# Nanobody design against a Microgenomates four-helix bundle protein

The target is a four-helix bundle protein from the Microgenomates group. The binder, a nanobody, covers neighboring helices and a loop near the target's N-terminus, a surface where charged side chains surround hydrophobic ones. Every structure and outcome here is a computational prediction, not a measurement.

Target sequence: MAQVKFDIYPRIFDVVVFTIRLTQRISKTEANKVIIAQLLRSVTSMGANAEEADGVSSKKDFIHCFTIVRKEGKESSFWVKLLGELNPALKIDCEKIIKELYEIVAIVSKIISRSREH

Starting nanobody: QVQLQESGGGLVQAGGSLRLSCAGSGRTDSIYRVAWFRQAPGKEREFVSSINLNLDYPVYRDSVKGRFTIARDNAANAVYLQMNSLKPEDTAVYYCAARPPSPGSAYWGQGTQVTVSS

In silico complex, binder last:
Amino acid sequence: MAQVKFDIYPRIFDVVVFTIRLTQRISKTEANKVIIAQLLRSVTSMGANAEEADGVSSKKDFIHCFTIVRKEGKESSFWVKLLGELNPALKIDCEKIIKELYEIVAIVSKIISRSREH
Amino acid sequence: QVQLQESGGGLVQAGGSLRLSCAGSGRTDSIYRVAWFRQAPGKEREFVSSINLNLDYPVYRDSVKGRFTIARDNAANAVYLQMNSLKPEDTAVYYCAARPPSPGSAYWGQGTQVTVSS
């Protein structure tokens, strides 16, 4: 668990910061505003729940926090995909975020599974 | 496993430049982050810079911002650290480290000496 702690937490923080900075570069059309608001809520919730997981003392609470991290990561990926389709100039950066979120979700899924076994 | 080899160190006068390279071999397709650390004699190892390879997102220690640049060299399967405006306090052994996407220990290179004379 200690090695997982060091690897995943800064990785989640990085993608949250990168995503927030990307939204600052997007033109503020009405559609973009709505999607950005949803993305900012989900990606920051992912980050906050990861921070909470780092501080909890029970296995139940740890699994719960990471279940939320996984959920919010998947939701964030969807919003980023929409932004990439609506904003072609940013599509490459959106694909980078989607790839990183997919890897994070896969790691978090393994963390949850291993925590339930032991 | 991943093996890392630093190169490009040496002796340079203050104000000069050096480019360090961190070349990877083995199962490098699993590496998501490469970082540079340094250790001066009698001091603890300190963070210098890192890059998330999926996001292409660099981070720098404050004291090197604007002078050092970390970037991926896709042609050489390597990450480089361009060090400009070098100062005597930059004198240290520089190490690269790589972290895999899944939980695990970081891989470390052997280090390369950088010496900046006044």

Numbering is sequential along each chain. Initially, the binder's CDR1 meets target Arg11 and Asp14, CDR2 lies between target Phe18 and Glu100, and CDR3 reaches target Asp7. Each trial is made from, and compared with, the best design so far, called the reference.

## The charged surface around target Arg11

Trial 1 puts arginine in place of binder Tyr32, asparagine in place of Arg99 and serine in place of Pro101. When these are modeled, the complex is greatly stabilized, and the variant becomes the reference. Arg32 keeps the tyrosine's contact with target Arg11, despite their like charges, and adds a salt bridge to target Glu103. Asn99 gives up a salt bridge to target Asp7 but still lies against it, while Ser101 remains peripheral. The new charge pair may help, but no replacement is isolated.

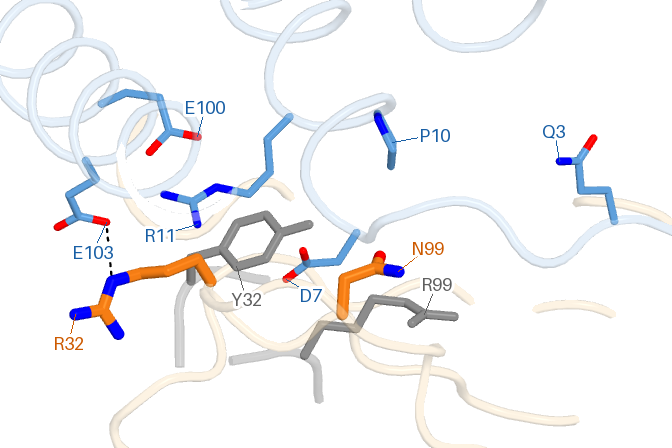
Arginine in place of Tyr32 and asparagine in place of Arg99 near target Asp7, Arg11 and Glu103, with old side chains gray, new ones orange and target residues blue. Here and below, any dashes link polar atoms that lie close in one sampled model; a bond that most other predictions lack is treated as absent in the text.

## CDR2 and its surroundings

In trial 2, the binder is given valine in place of Tyr57 and is predicted to bind much worse. The tyrosine rests against target Asp14 and Phe18, whereas valine retains only Phe18. A short, branched side chain probably cannot cover what the ring does.

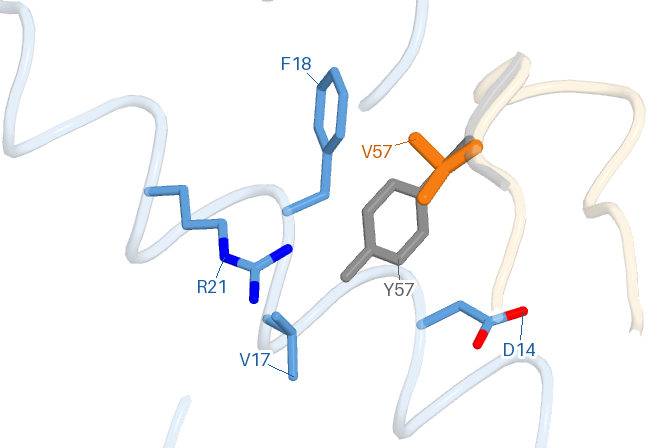
Valine in place of Tyr57, with target Asp14, Val17, Phe18 and Arg21.

Trial 3 introduces phenylalanine in place of binder Leu55, and predicted binding becomes far weaker. Leucine nestles among target Val15, Phe18 and Ile97, bordered by Asp14, Lys96 and Glu100. The variant cannot be placed reliably on the target, suggesting that this pocket has little room for a rigid ring.

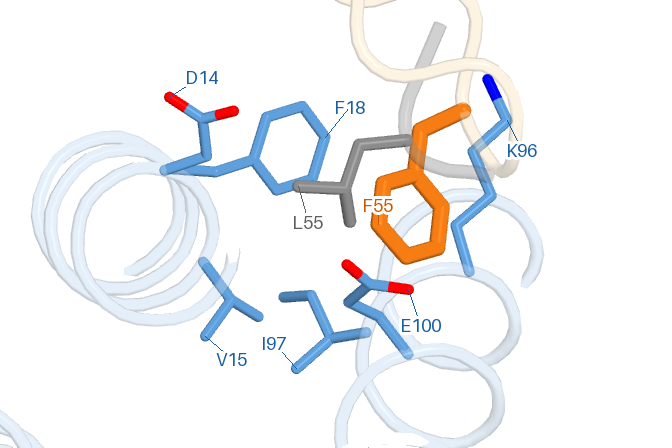
Phenylalanine in place of Leu55, overlaid on the earlier pose among target Val15, Phe18 and Ile97.

The trial 4 variant, with glutamate in place of binder Asp56 and glycine in place of Ser101, is expected to bind much less tightly than the reference. Either acid only grazes target Lys96. The binder shifts, however, bringing Gly101 toward the target's N-terminus, and binder Arg33 trades its salt bridge with target Asp14 for one with Asp7. Glycine may loosen CDR3, though its effect is not separated from the glutamate's.

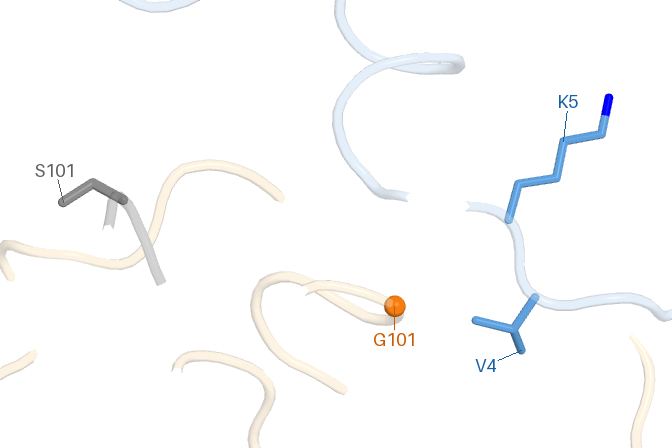
Glycine in place of Ser101 near target Val4 and Lys5, with the old binder overlaid on the new pose.

When trial 5 models tryptophan in place of binder Leu55, the complex is strongly destabilized. No dependable binding arrangement emerges. Tryptophan is larger still than phenylalanine, which supports the inference that the pocket limits size.

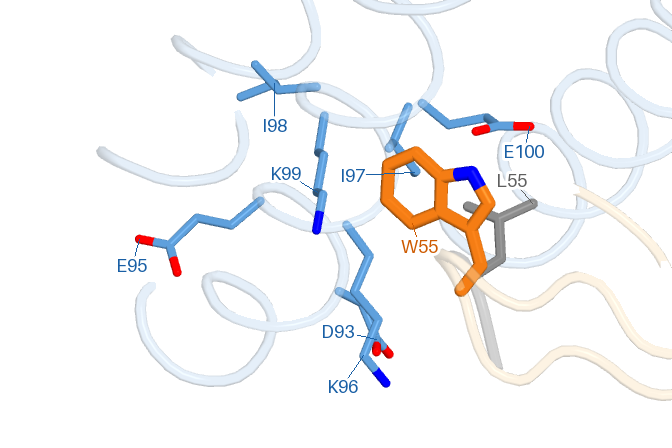
Tryptophan in place of Leu55, overlaid on the earlier pose beside target Lys96, Ile97 and Glu100.

Given isoleucine in place of Pro58 in trial 6, the binder is predicted to bind better, and this replacement joins the reference. Neither side chain makes lasting contact with the target. Elsewhere, binder Asp56 gains a salt bridge to target Lys96 and the backbone of binder Pro100 hydrogen-bonds to target Arg11, while binder Asn99 loses some packing against target Asp7. The benefit seems indirect, perhaps because removing proline lets the backbone settle differently.

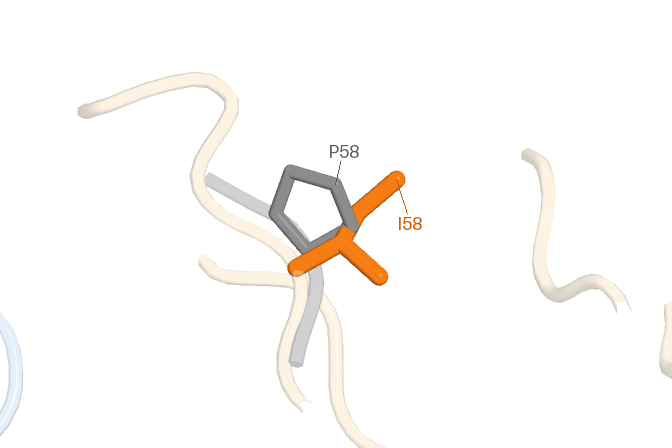
Isoleucine in place of Pro58, with no target residue near enough to be drawn.

Trial 7 introduces phenylalanine in place of binder Leu55 on this updated reference, and it becomes a far weaker binder in the prediction. Leucine's pocket contacts give way to an uncertain placement, so Ile58 does not appear to make room for the ring.

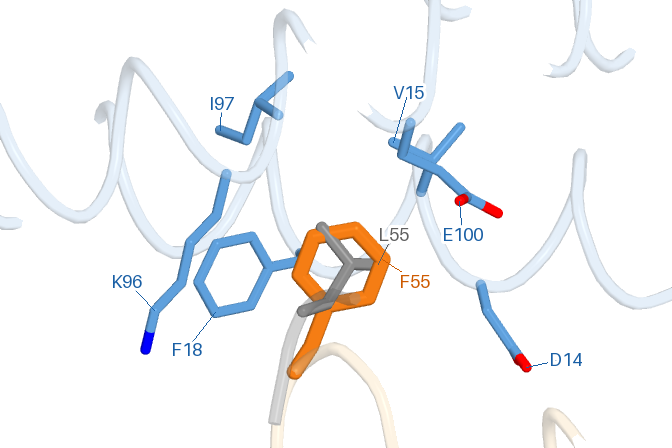
Phenylalanine in place of Leu55, with target Val15, Phe18, Ile97 and Glu100.

The trial 8 variant combines phenylalanine in place of binder Leu55 with lysine in place of Gly104, and is expected to bind far less tightly. The glycine's backbone hydrogen-bonds to that of target Asp7, but the variant has no reliable pose to compare. Phenylalanine alone is enough for such a loss, so little is learned about lysine.

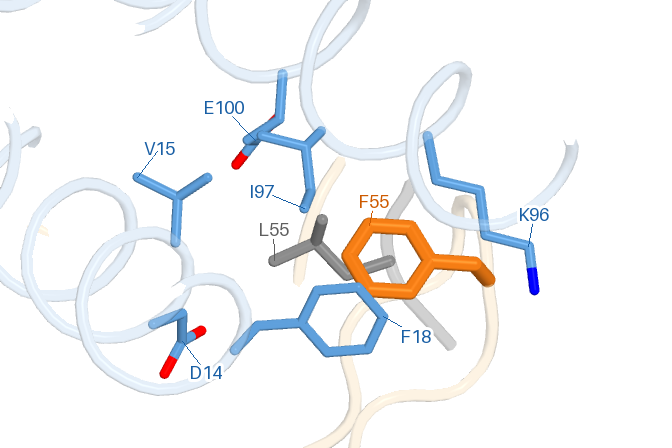
Phenylalanine in place of Leu55, overlaid on the earlier pose near target Val15, Phe18 and Ile97.

## CDR3 and the target's N-terminal region

When trial 9 models aspartate in place of binder Pro103, the complex is about as stable as before, and the reference stands. Proline lies against target Phe6, Ile107, Lys110 and Arg114, while aspartate merely brushes Ile107. New hydrogen bonds from the CDR3 backbone to target Lys110 and Ile8 may offset both that lost packing and a lost bond between binder Ala106 and target Asp7.

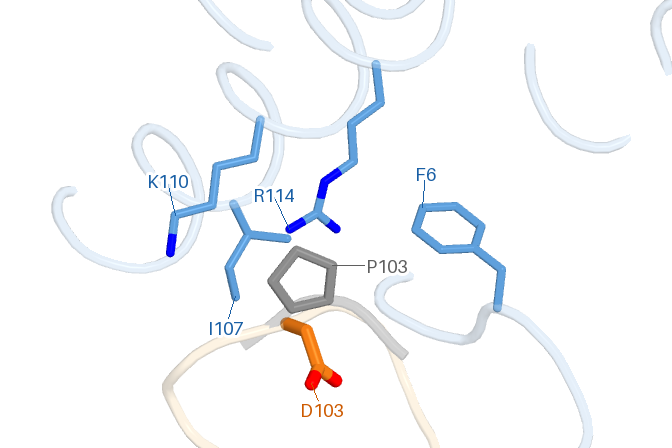
Aspartate in place of Pro103, with target Phe6, Ile107, Lys110 and Arg114.

Trial 10 gives the binder valine in place of Asn99, lysine in place of Pro100 and alanine in place of Gly104, and it is predicted to bind much worse. In this reference, Asn99 hydrogen-bonds to the side chain and backbone of target Asp7, which valine's nonpolar side chain cannot do. The backbone bonds from binder positions 100 and 104 to target Arg11 and Asp7 also disappear, as does much of binder Pro103's packing. The loop seems to lose its anchoring, though no single replacement can be blamed.

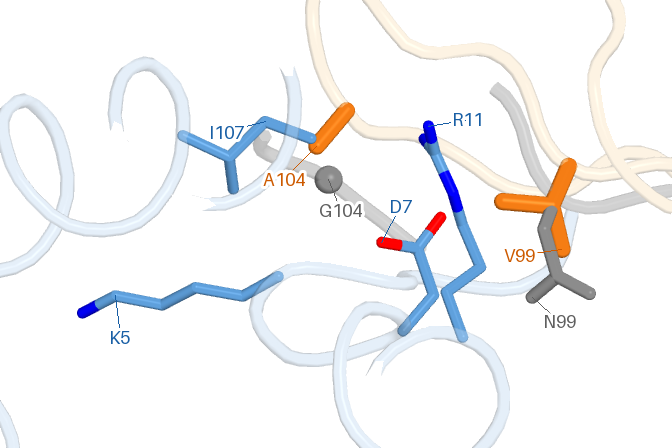
Valine in place of Asn99 and alanine in place of Gly104, near target Lys5, Asp7 and Arg11.

Once trial 11 introduces valine in place of binder Arg33, arginine in place of Asn52 and lysine in place of Pro103, predicted binding is far weaker. Val33 loses the arginine's packing on target Pro10 and Arg11 and its salt bridge to Asp14. Arg52 supplies a bridge to Asp14, but approaches the like-charged Arg11 and forfeits asparagine's hydrogen bond to target Glu100. Lys103 keeps only target Phe6, and the binder shifts. Relocating the salt bridge apparently cannot cover these combined losses.

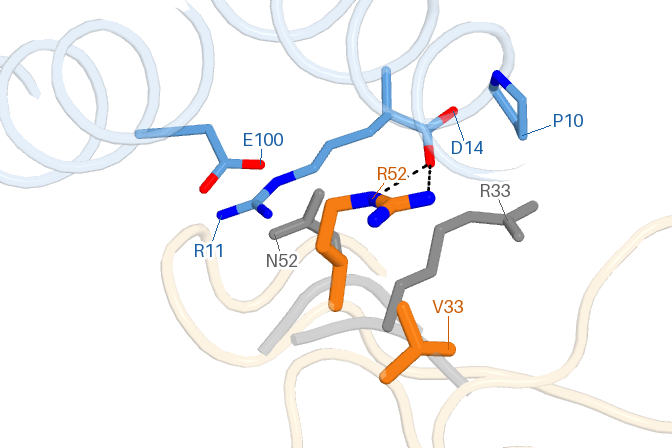
Arginine in place of Asn52 and valine in place of Arg33, with target Pro10, Arg11, Asp14 and Glu100.

The trial 12 variant, with glutamate in place of binder Ser101, is expected to bind much less tightly. Serine hardly meets the target, whereas glutamate contacts target Ile8 and Ile107 and forms a salt bridge with Arg11. But the pose moves: binder Arg32 leaves Arg11 and nears the positive target Lys99, and binder Arg33 loses target Pro10. The new charge pair appears to come at the expense of CDR1's fit.

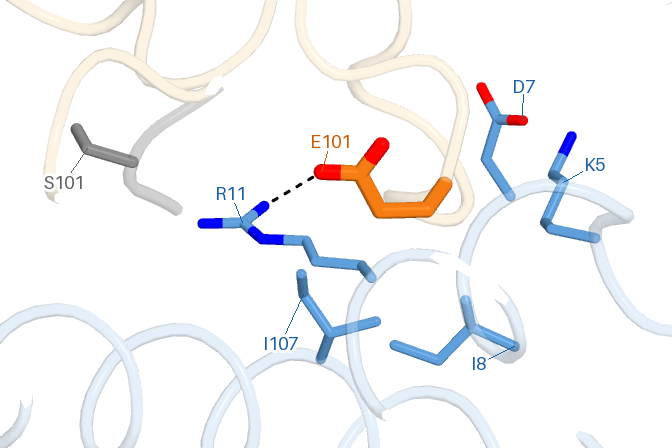
Glutamate in place of Ser101 near target Ile8, Arg11 and Ile107, with the old binder overlaid on the new pose.

## Across the loops on both sides of the site

When trial 13 models aspartate in place of binder Leu55, tyrosine in place of Ser101 and tryptophan in place of Pro103, the complex is severely destabilized. The binder's position becomes uncertain. Burying an acid between target Asp14 and Glu100 would plausibly be costly, but the bulky CDR3 rings may contribute too.

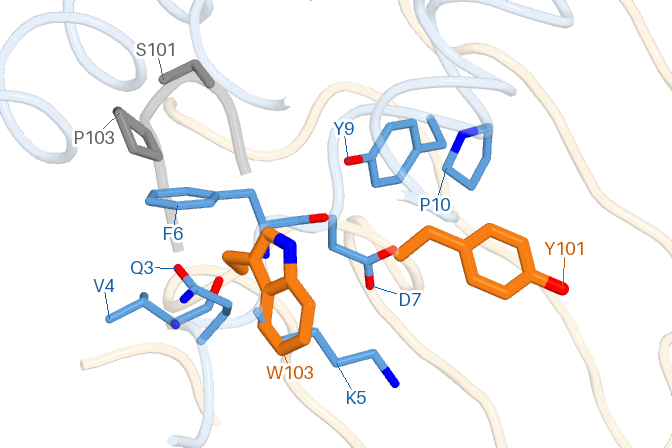
Tryptophan in place of Pro103 and tyrosine in place of Ser101, overlaid on the earlier pose near target Phe6, Asp7 and Tyr9.

Given tyrosine in place of Arg32 and serine in place of Leu55 in trial 14, the binder is predicted to bind far worse. No trustworthy pose results. Tyrosine cannot form arginine's salt bridge to target Glu103, and small, polar serine would probably leave the leucine pocket underfilled.

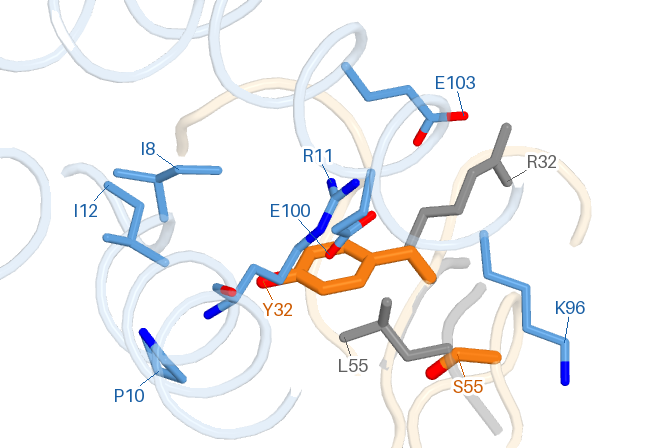
Serine in place of Leu55 and tyrosine in place of Arg32, overlaid on the earlier pose with target Arg11, Glu100 and Glu103.

Trial 15 introduces lysine in place of binder Asn54 and glutamate in place of Leu55, and predicted affinity falls sharply. Asn54 hydrogen-bonds to target Glu100 and Glu103. Lysine might suit those acids, but the variant has no convincing pose, and a charge in the leucine pocket could mask any benefit.

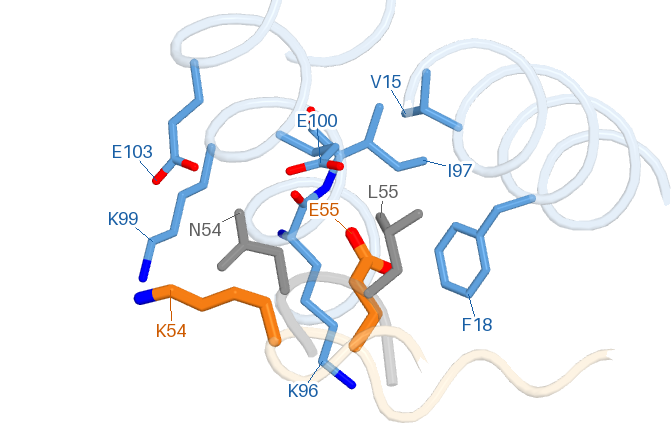
Glutamate in place of Leu55 and lysine in place of Asn54, overlaid on the earlier pose with target Phe18, Glu100 and Glu103.

The trial 16 variant has tyrosine in place of binder Arg32, aspartate in place of Ser101 and proline in place of Ala106, and is expected to bind far less tightly. Tyr32 retains target Arg11 but loses Glu103, and Asp101 meets target Pro10 as the binder shifts. Pro106, lacking a backbone amide hydrogen, loses alanine's bond to target Asp7. Any of these could contribute.

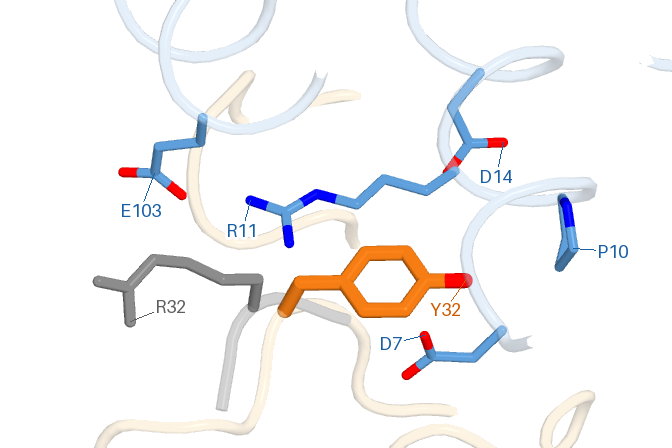
Tyrosine in place of Arg32, with target Asp7, Arg11, Asp14 and Glu103.

When trial 17 models phenylalanine in place of binder Leu55 with aspartate in place of Ser102, the complex is greatly destabilized. The serine only skims target Ile107, and the variant cannot be positioned with confidence. Phenylalanine could account for the result, leaving aspartate's effect unknown.

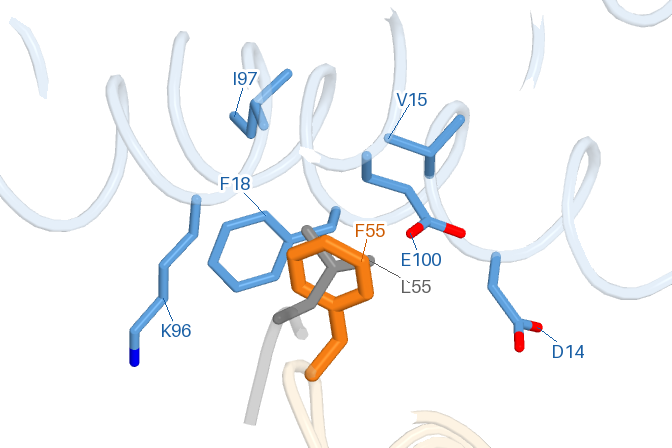
Phenylalanine in place of Leu55, with target Asp14, Val15, Phe18 and Ile97.

Given valine in place of Pro100 and leucine in place of Pro103 in trial 18, the binder is predicted to bind better, and both are kept. Val100 preserves the backbone hydrogen bond to target Arg11. Leu103 keeps target Phe6 and exchanges Ile107, Lys110 and Arg114 for Ile111. This more hydrophobic pairing may explain the gain, although neither replacement is tested alone.

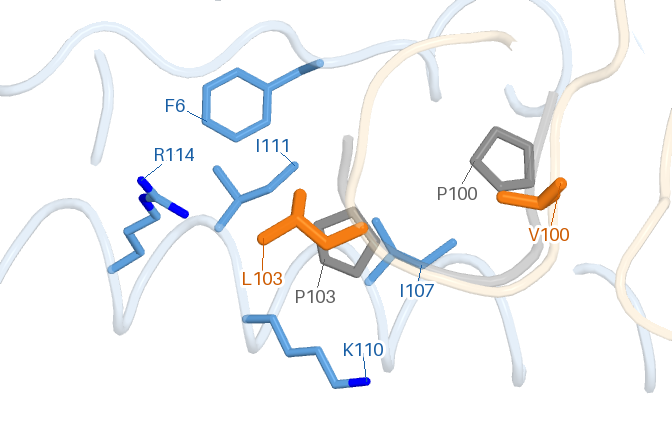
Leucine in place of Pro103 and valine in place of Pro100, with target Phe6, Ile107 and Ile111.

## The interface as a whole

The best design carries Arg32, Ile58, Asn99, Val100, Ser101 and Leu103. It is predicted to bind far better than the starting nanobody, with a confidently modeled interface.

Final nanobody: QVQLQESGGGLVQAGGSLRLSCAGSGRTDSIRRVAWFRQAPGKEREFVSSINLNLDYIVYRDSVKGRFTIARDNAANAVYLQMNSLKPEDTAVYYCAANVSSLGSAYWGQGTQVTVSS

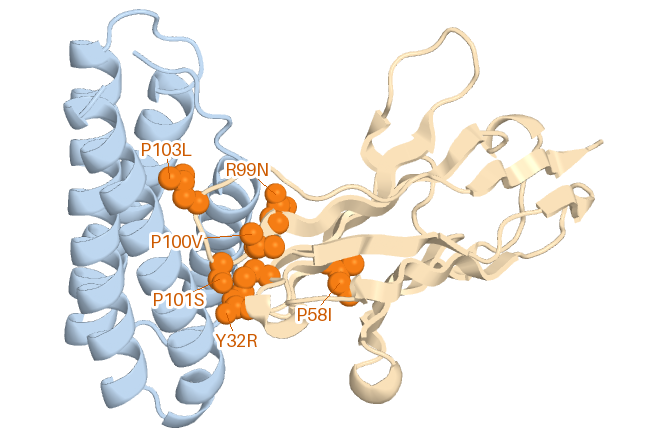
The final complex, with the target pale blue, the binder pale orange and side chains differing from the start as orange spheres.

The predictions most clearly favor leucine at binder position 55, in the pocket of target Val15, Phe18 and Ile97, with tyrosine at 57 beside it. Aromatic replacements at 55 fare badly on their own, while polar and acidic ones do so in combinations.

Around this core, the favored designs match the target's acids: binder Arg32 pairs with Glu103, Arg33 with Asp14, and Asn52 and Asn54 with Glu100. Binder Asp56 meets target Lys96, apparently helped by isoleucine at 58.

In CDR3, the predictions favor Asn99 and backbone hydrogen bonds to target Asp7 and Arg11. Position 103 is more tolerant, with leucine against target Phe6 and Ile111 in the best design. Serine is the favored residue at 101. The predictions argue against shortening Tyr57 to valine, disturbing the leucine pocket, or adding a salt bridge that moves the binder off its existing contacts.